# An antibody interface on AcaC

An aspartate sits in a short loop of the bacterial protein AcaC, a negative charge flanked by lysines on the neighbouring strands. This is the neighbourhood in which edits to an antibody Fv are examined here.

Target sequence: MIIIQDYINALKKGKIFGSKCNKCGSVTIPPHPVCPDCGNFEMDLFEIKSEGEVKSFTIIYIPPEQFKEESPYIVAIVSLNDGGGSILGRLLEVDPNNPENIKIGMKVKFEPLLKNDKIVVAFRPV

Starting heavy and light chains: VH: EVKLLESGPGLVQPSQTLSLTCTVSGFSLTVLGVSWVRQPPGKGLEWIAAILRNGSKEYNSALKSRLSINRDTSKSQVFLKMNSLQTEDTAIYFCTREFEDYSIEYWGPGTMVTVSS VL: DIQMTQSPPSLSASLGDKVTITCQASQDISLNLAWYQQKPGKAPRQLIRYALMEDLGTPSRFSGSGSGRDFSFSISNVASEDIASYYCLQTSRGYTFGAGTKLEIK

Modelled complex:
Amino acid sequence: MIIIQDYINALKKGKIFGSKCNKCGSVTIPPHPVCPDCGNFEMDLFEIKSEGEVKSFTIIYIPPEQFKEESPYIVAIVSLNDGGGSILGRLLEVDPNNPENIKIGMKVKFEPLLKNDKIVVAFRPV
Amino acid sequence: EVKLLESGPGLVQPSQTLSLTCTVSGFSLTVLGVSWVRQPPGKGLEWIAAILRNGSKEYNSALKSRLSINRDTSKSQVFLKMNSLQTEDTAIYFCTREFEDYSIEYWGPGTMVTVSS
Amino acid sequence: DIQMTQSPPSLSASLGDKVTITCQASQDISLNLAWYQQKPGKAPRQLIRYALMEDLGTPSRFSGSGSGRDFSFSISNVASEDIASYYCLQTSRGYTFGAGTKLEIK
Repeated sequence: MIIIQDYINALKKGKIFGSKCNKCGSVTIPPHPVCPDCGNFEMDLFEIKSEGEVKSFTIIYIPPEQFKEESPYIVAIVSLNDGGGSILGRLLEVDPNNPENIKIGMKVKFEPLLKNDKIVVAFRPV
Repeated sequence: EVKLLESGPGLVQPSQTLSLTCTVSGFSLTVLGVSWVRQPPGKGLEWIAAILRNGSKEYNSALKSRLSINRDTSKSQVFLKMNSLQTEDTAIYFCTREFEDYSIEYWGPGTMVTVSS
Repeated sequence: DIQMTQSPPSLSASLGDKVTITCQASQDISLNLAWYQQKPGKAPRQLIRYALMEDLGTPSRFSGSGSGRDFSFSISNVASEDIASYYCLQTSRGYTFGAGTKLEIK
């Protein structure tokens, strides 16, 4: 069983863990005992390491109110290397006004941001 | 791919104004900001000023009255001016790329500025 | 303004040693601290951000720890290429570097 305190303790040691769904491969941060995508209960603790590839993306022009000053920005689904499943995150260091520079399959690295004491899942090109 | 290159006068006299230029490539100034850091010979690092991707400017409070930072996004250049130079302003001046969380990851090679009569 | 107290100002180590450098912030900065390596005649290189997280390409023998006001940086198995000065940087409010620690190898 995955406990939020284990996630917090690992974070204090510089490690970021999520949960990976055994059925659909969706990765969630922080770890959650139930897959939010398919409802599966068999979730594995998974350390998020450095690399993956963009599977899809979209550009957020009209964000939720709390992110209004950050628009436009890019969100992407990233396939993590080494069987790590897929995860939704921000794509940084790419101009959202030049989306032709975003390619499906482009290699990215995990670059988490710490904003207001919360992990923001993010990636940037390698 | 990402490069920053400082240019400046090398030698200046006390009381004069320092003008430095940082030329960047591999990213747009409208996507990421630029910061200036200096290092006196044999001493530690001191952050000076930043210009963010939205054009907002930030200055080291101890130096603010003497500093001006500006940019030309079409030429990929950032400019730093420092008035009323003194000998203690002698340092290597680095320009750096700001990252989203204010971390400083990319540094230019630095340019030496000597303030001497 | 946030002040950073870094110690020691210098270290002398033998190859294979473990060394530890500390930084103390004048107020709580949570995890908003980075560690930099500067080899002689070169620009600094970021090794660790958010106090704990190694940047890509950082050798695993480098590590960071701490939160709040007290932070540590350690090098295990010191090698000759580790001859450098090391700096902490707080990023919570403005930017403040520690005074630096010069590492020498005997």

All structures and binding outcomes are computed, not measured. Numbering runs sequentially along each chain, following no antibody scheme. Residues without a heavy-chain or light-chain label, such as that aspartate, D117, belong to the target. Each variant is built on and compared with the incumbent, the best design so far. The first incumbent is the starting design, whose placement on AcaC is uncertain.

## The loops around K13 and K115

The first variant makes three light-chain edits: N to Y at position 32 in CDR-L1, and L to E at 52 and M to L at 53 in CDR-L2. Predicted affinity is lower, and the starting design stays. Neither has a reliable binding mode, so contacts cannot explain the difference.

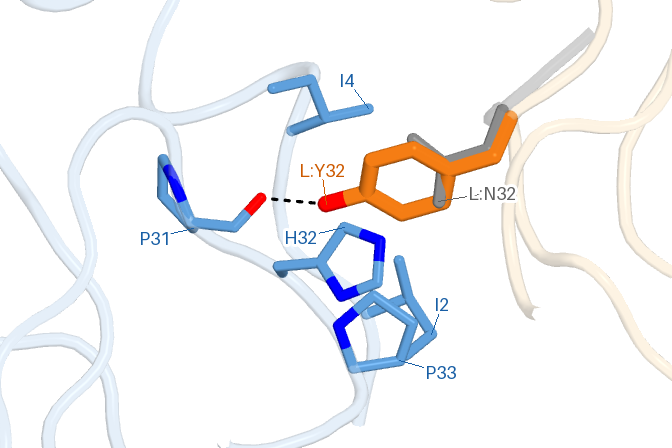
Light-chain N to Y at position 32 near P31, H32 and P33, with the old binder laid onto the new pose, the old side chain gray, the new one orange and target residues blue. Here and below, any dashes link polar atoms that lie close in one sampled model; the text follows the consensus of the predictions, so the two can differ.

Changing D to E at heavy-chain position 101, in CDR-H3, gives higher predicted affinity and a new incumbent. The antibody now has a credible placement, with the glutamate's backbone hydrogen-bonded to K115. The charge is unchanged, so the extra methylene may help by altering how the loop sits.

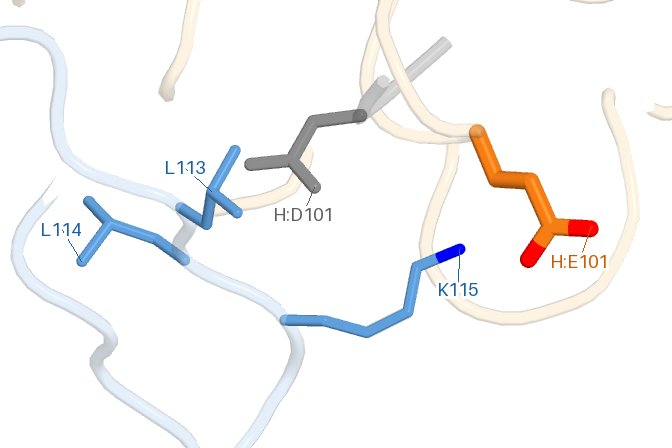
Heavy-chain D to E at position 101, with L113, L114 and K115.

With L to Q at light-chain position 52, the design is expected to be a stronger binder, and the edit is kept. Both side chains only graze the helical residue K13. A polar amide may suit this lysine-rich edge better, although the contacts show no difference.

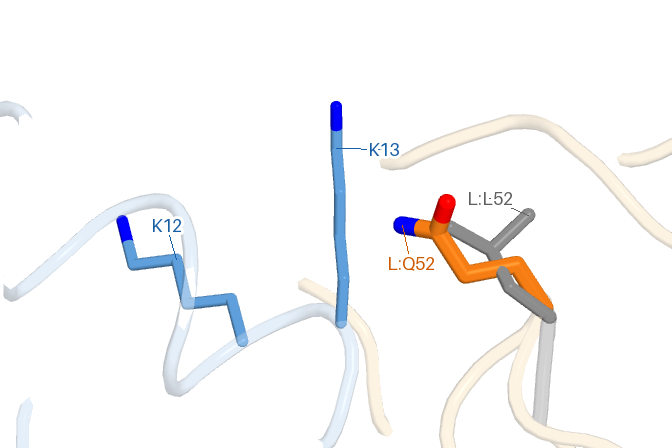
Light-chain L to Q at position 52, with K12 and K13.

T to R at light-chain position 91, in CDR-L3, lowers predicted affinity and is dropped. The threonine's backbone hydrogen bond to K115 disappears, and arginine finds no lasting partner. Light-chain Q52 gains contact with K13, but heavy-chain Y102 leaves L113. The larger residue may disturb the neighbouring loops.

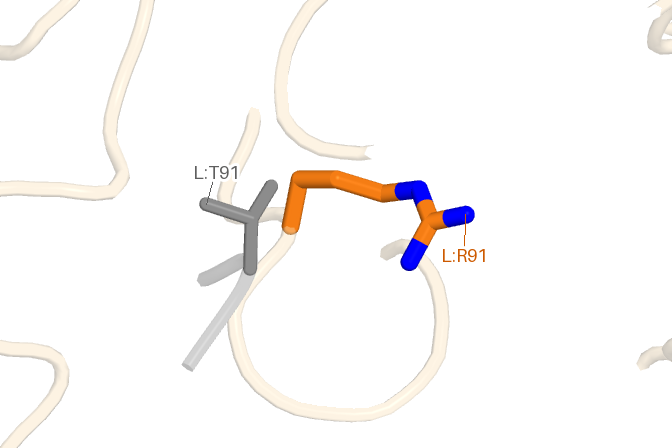
Light-chain T to R at position 91, with no target residue close enough to draw.

## The strands and loop around D117

The next variant pairs light-chain S to K at position 30, in CDR-L1, with S to P at 92, in CDR-L3. It is expected to be a much weaker binder and is discarded. Lysine forms a salt bridge with D117 where serine had no steady contact. Proline, however, loses the faint contacts with K115 and N116, and heavy-chain Y102 again leaves L113. Proline may distort its loop, but the two effects cannot be separated.

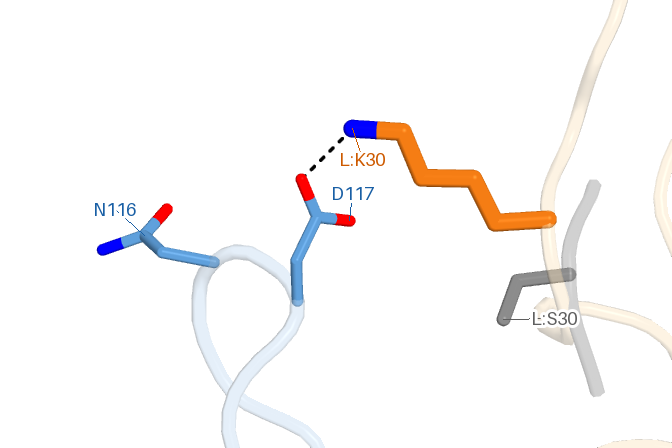
Light-chain S to K at position 30, with N116 and D117.

For S to I at light-chain position 30 alone, predicted affinity is lower, so serine remains. Isoleucine lies against L114 and D117, which serine does not reach. A purely aliphatic group may cover the aspartate without replacing its bonds to water.

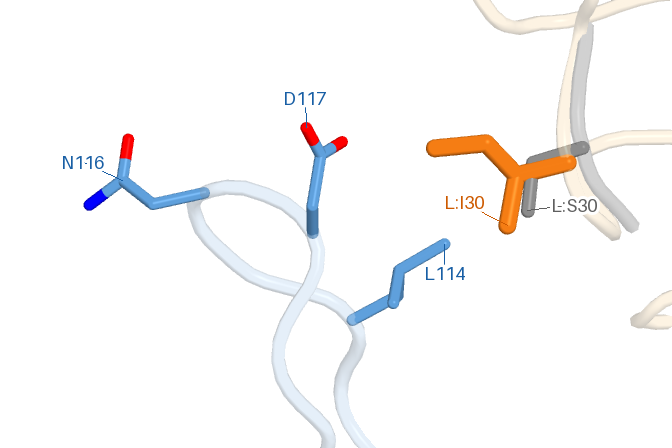
Light-chain S to I at position 30, with L114, N116 and D117.

Reverting E to D at heavy-chain position 101 yields a design expected to bind more weakly. The backbone hydrogen bond to K115 fades to a glancing contact, although light-chain Q52 moves against K13. Glutamate stays, in agreement with the earlier comparison.

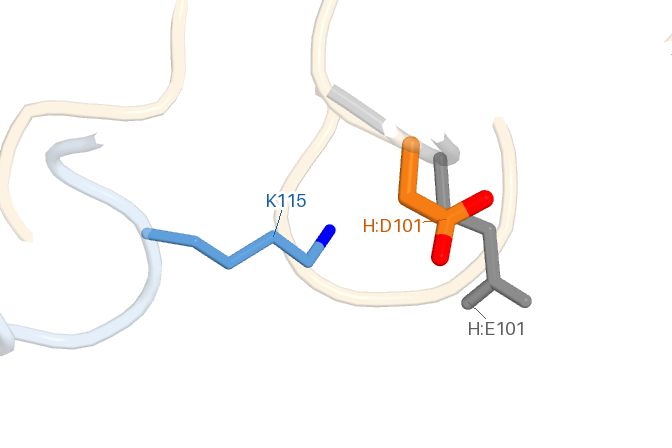
Heavy-chain E to D at position 101, with K115.

Heavy-chain S to K at position 56, in CDR-H2, together with light-chain S to W at position 30, raises predicted affinity. Both enter the incumbent. Heavy-chain position 56 stays clear of the target, whereas the tryptophan spreads across L114 through I119 and hydrogen-bonds to D117. Light-chain N32 and Q52 also settle against K115 and K13, respectively. The indole, a broad surface with a hydrogen-bond donor, is the likelier contributor, though this variant does not isolate it.

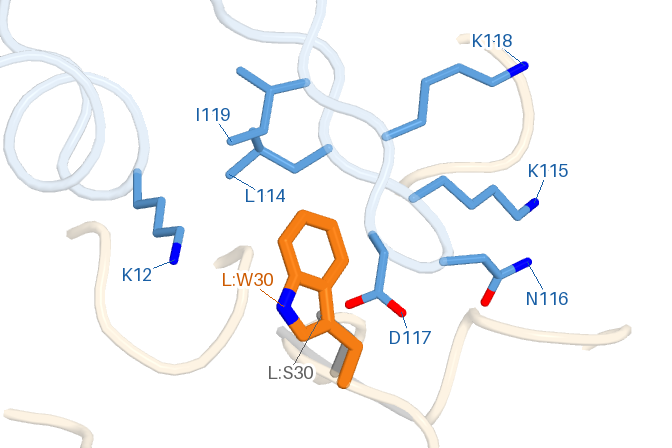
Light-chain S to W at position 30, with L114, K115, N116, D117, K118 and I119.

## The heavy-chain loops and CDR-L3

Combining heavy-chain Y to F at position 102, in CDR-H3, with light-chain T to I at position 91 gives lower predicted affinity, and neither is kept. Phenylalanine retains the tyrosine's contacts with L114 and K115 but loses L113. The backbone hydrogen bonds to K115 from light-chain 91 and heavy-chain 101 both vanish. Like charges also approach, heavy-chain E105 near E111 and light-chain R49 near R124. Either edit could be responsible.

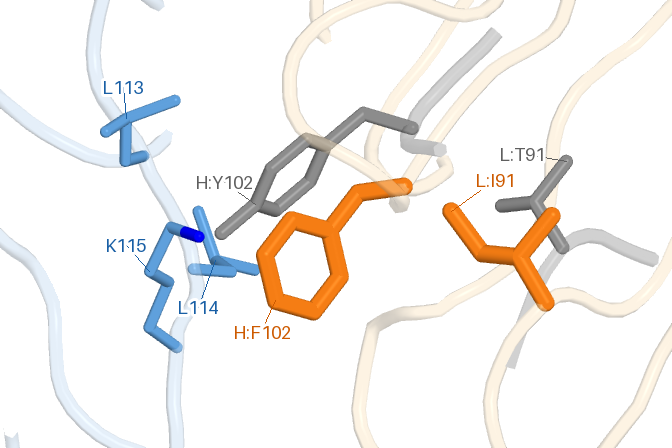
Heavy-chain Y to F at position 102 and light-chain T to I at position 91, with L113, L114 and K115.

E to Y at heavy-chain position 58, in CDR-H2, leaves predicted affinity about the same. Neither residue engages the target, and the incumbent stands.

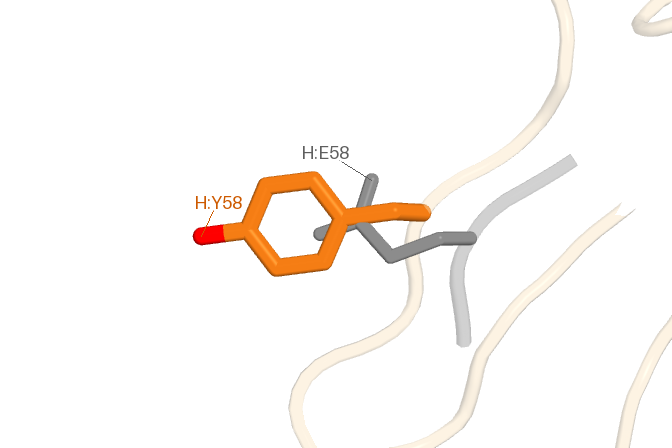
Heavy-chain E to Y at position 58, with no target residue close enough to draw.

Three edits follow together: heavy-chain L to K at position 52 in CDR-H2, heavy-chain E to L at 98 in CDR-H3, and light-chain S to R at 92. This variant is expected to be a stronger binder and becomes the incumbent. Arginine trades the serine's hydrogen bond to N116 for a salt bridge with D117.

Neither edited heavy-chain position touches the target, yet CDR-H3 contacts change. Heavy-chain E100 now rests on L113 and pairs with K115. Heavy-chain Y102 gives up those two residues and hydrogen-bonds to the L114 backbone, while heavy-chain E101 loses its bond to K115. Better charge pairing is a plausible cause, but no single edit can take the credit.

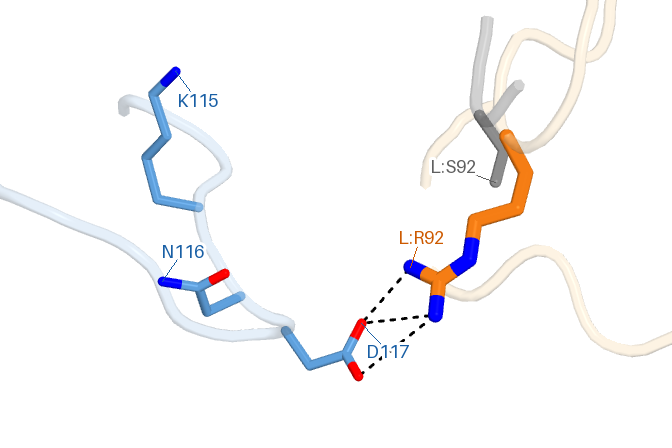
Light-chain S to R at position 92, with K115, N116 and D117.

Predicted affinity falls with Y to G at heavy-chain position 102, so tyrosine stays. Glycine loses both the packing against L114 and the hydrogen bond to its backbone. New contacts elsewhere, including a salt bridge from heavy-chain R97 to E93, apparently do not compensate.

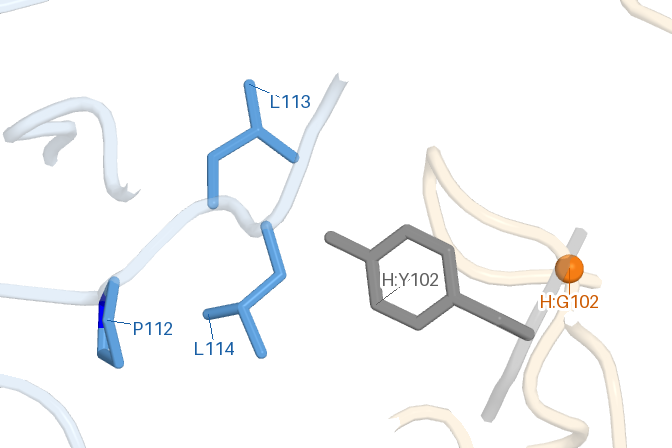
Heavy-chain Y to G at position 102, with P112, L113 and L114.

## The surface from E93 to D117

R to K at heavy-chain position 97, at the base of CDR-H3, makes for an expected weaker binder and is set aside. Both residues lie near the like-charged R124, and lysine adds a salt bridge to E93. However, hydrogen bonds from heavy-chain Y102 to L114 and light-chain Y50 to E111 are lost. Arginine may help hold the loops in position.

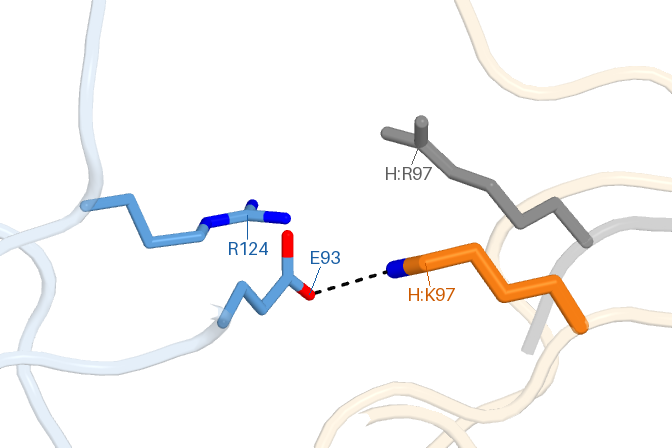
Heavy-chain R to K at position 97, with E93 and R124.

When light-chain position 30 changes from W to D, predicted affinity is far lower, and tryptophan is retained. Its packing against L114, D117, K118 and I119 gives way to a carboxylate beside D117, and light-chain Y50 loses its bond to E111. Lost surface and charge repulsion probably both contribute.

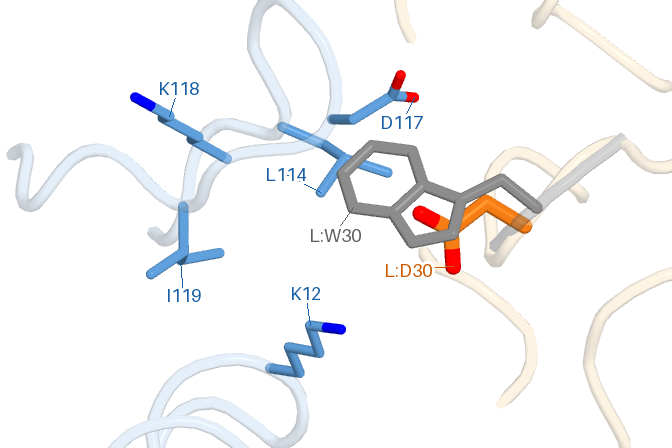
Light-chain W to D at position 30, with L114, D117, K118 and I119.

The variant with R to G at heavy-chain position 97 is expected to bind far more weakly and is not kept. Glycine removes the like-charge pairing with R124, but the antibody shifts on the target. Heavy-chain V31 and L32 leave E93, and heavy-chain F99 moves from E111 to E93. As with lysine, this suggests a structural role for the arginine.

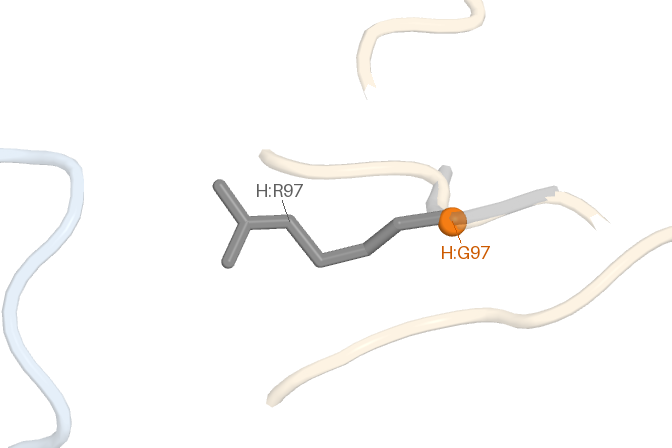
Heavy-chain R to G at position 97, with the old binder laid onto the new pose and no target residue close enough to draw.

Heavy-chain L to H at position 32, in CDR-H1, accompanied by light-chain Q to L at position 52, lowers predicted affinity, leaving the incumbent unchanged. Histidine keeps the contact with E93 and adds a hydrogen bond, heavy-chain R97 also pairs with E93, and the new leucine touches K12 instead of K13. These contacts do not explain the decline, though it fits the earlier preference for glutamine.

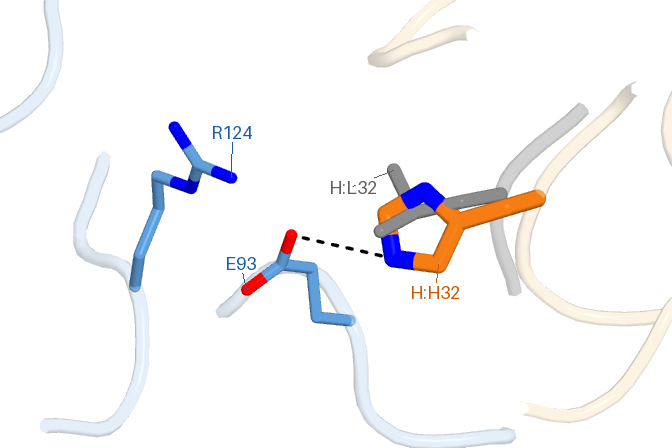
Heavy-chain L to H at position 32, with E93 and R124.

Another variant combines heavy-chain E to Y at position 100 with light-chain W to D at 30 and M to R at 53. Predicted affinity is much lower, and none is adopted. Tyrosine abandons L113 and the K115 salt bridge for L92 and the E93 backbone. Aspartate bonds to the D117 backbone but again brings like charges together. Arginine gives up the methionine's contact with K13, gaining a salt bridge to E111 and a hydrogen bond to the F110 backbone. Since the aspartate is very costly alone, the other edits cannot be judged.

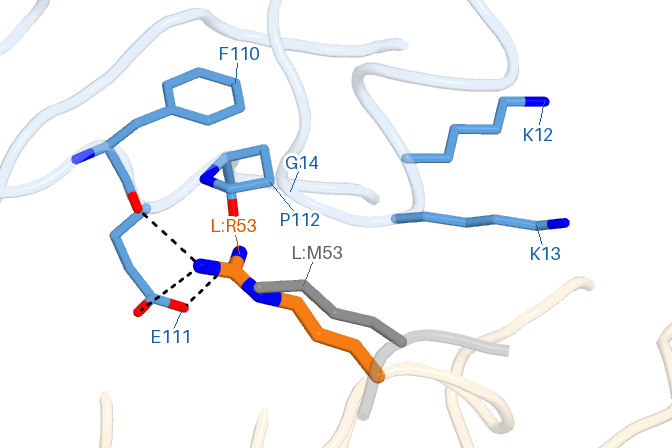
Light-chain M to R at position 53, with K13, G14, F110, E111 and P112.

## The whole interface

The best design overall is the variant that introduces light-chain R92. It carries heavy-chain K52, K56, L98 and E101, and light-chain W30, Q52 and R92. Its interface is modelled with confidence, and its predicted affinity is far higher than that of the starting design.

Final heavy and light chains: VH: EVKLLESGPGLVQPSQTLSLTCTVSGFSLTVLGVSWVRQPPGKGLEWIAAIKRNGKKEYNSALKSRLSINRDTSKSQVFLKMNSLQTEDTAIYFCTRLFEEYSIEYWGPGTMVTVSS VL: DIQMTQSPPSLSASLGDKVTITCQASQDIWLNLAWYQQKPGKAPRQLIRYAQMEDLGTPSRFSGSGSGRDFSFSISNVASEDIASYYCLQTRRGYTFGAGTKLEIK

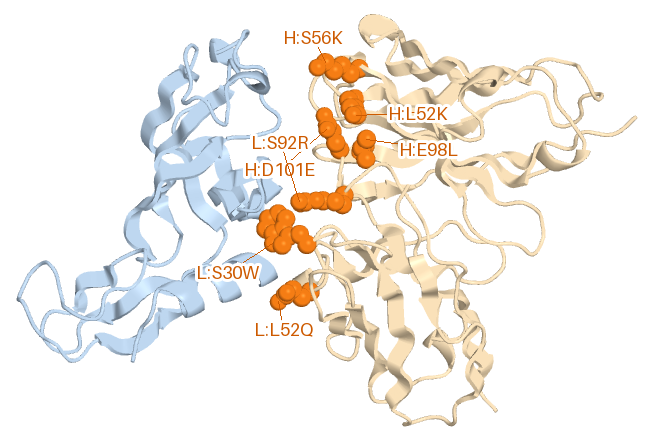
The final complex, with the target pale blue, the binder pale orange and side chains that differ from the start shown as orange spheres.

The predictions favor a binder that covers the stretch from E111 to I119 with aromatic side chains. Light-chain position 30 calls for tryptophan over L114 and the D117 loop, and heavy-chain 102 for a tyrosine that both packs and hydrogen-bonds at L114. Heavy-chain F99 and light-chain Y50 extend this cover, though neither is varied.

Complementary charges surround these rings: light-chain R92 with D117, light-chain R49 with E111, heavy-chain E100 with K115 and heavy-chain E105 with R124. The predictions also favor glutamine at light-chain 52 beside K13, threonine at light-chain 91, glutamate at heavy-chain 101 and arginine at heavy-chain 97.

They disfavor an acid at light-chain 30, glycine at heavy-chain 97 or 102, and bulkier residues at light-chain 91. A new salt bridge is not sufficient in itself, since several variants gain one and are still expected to be weaker binders.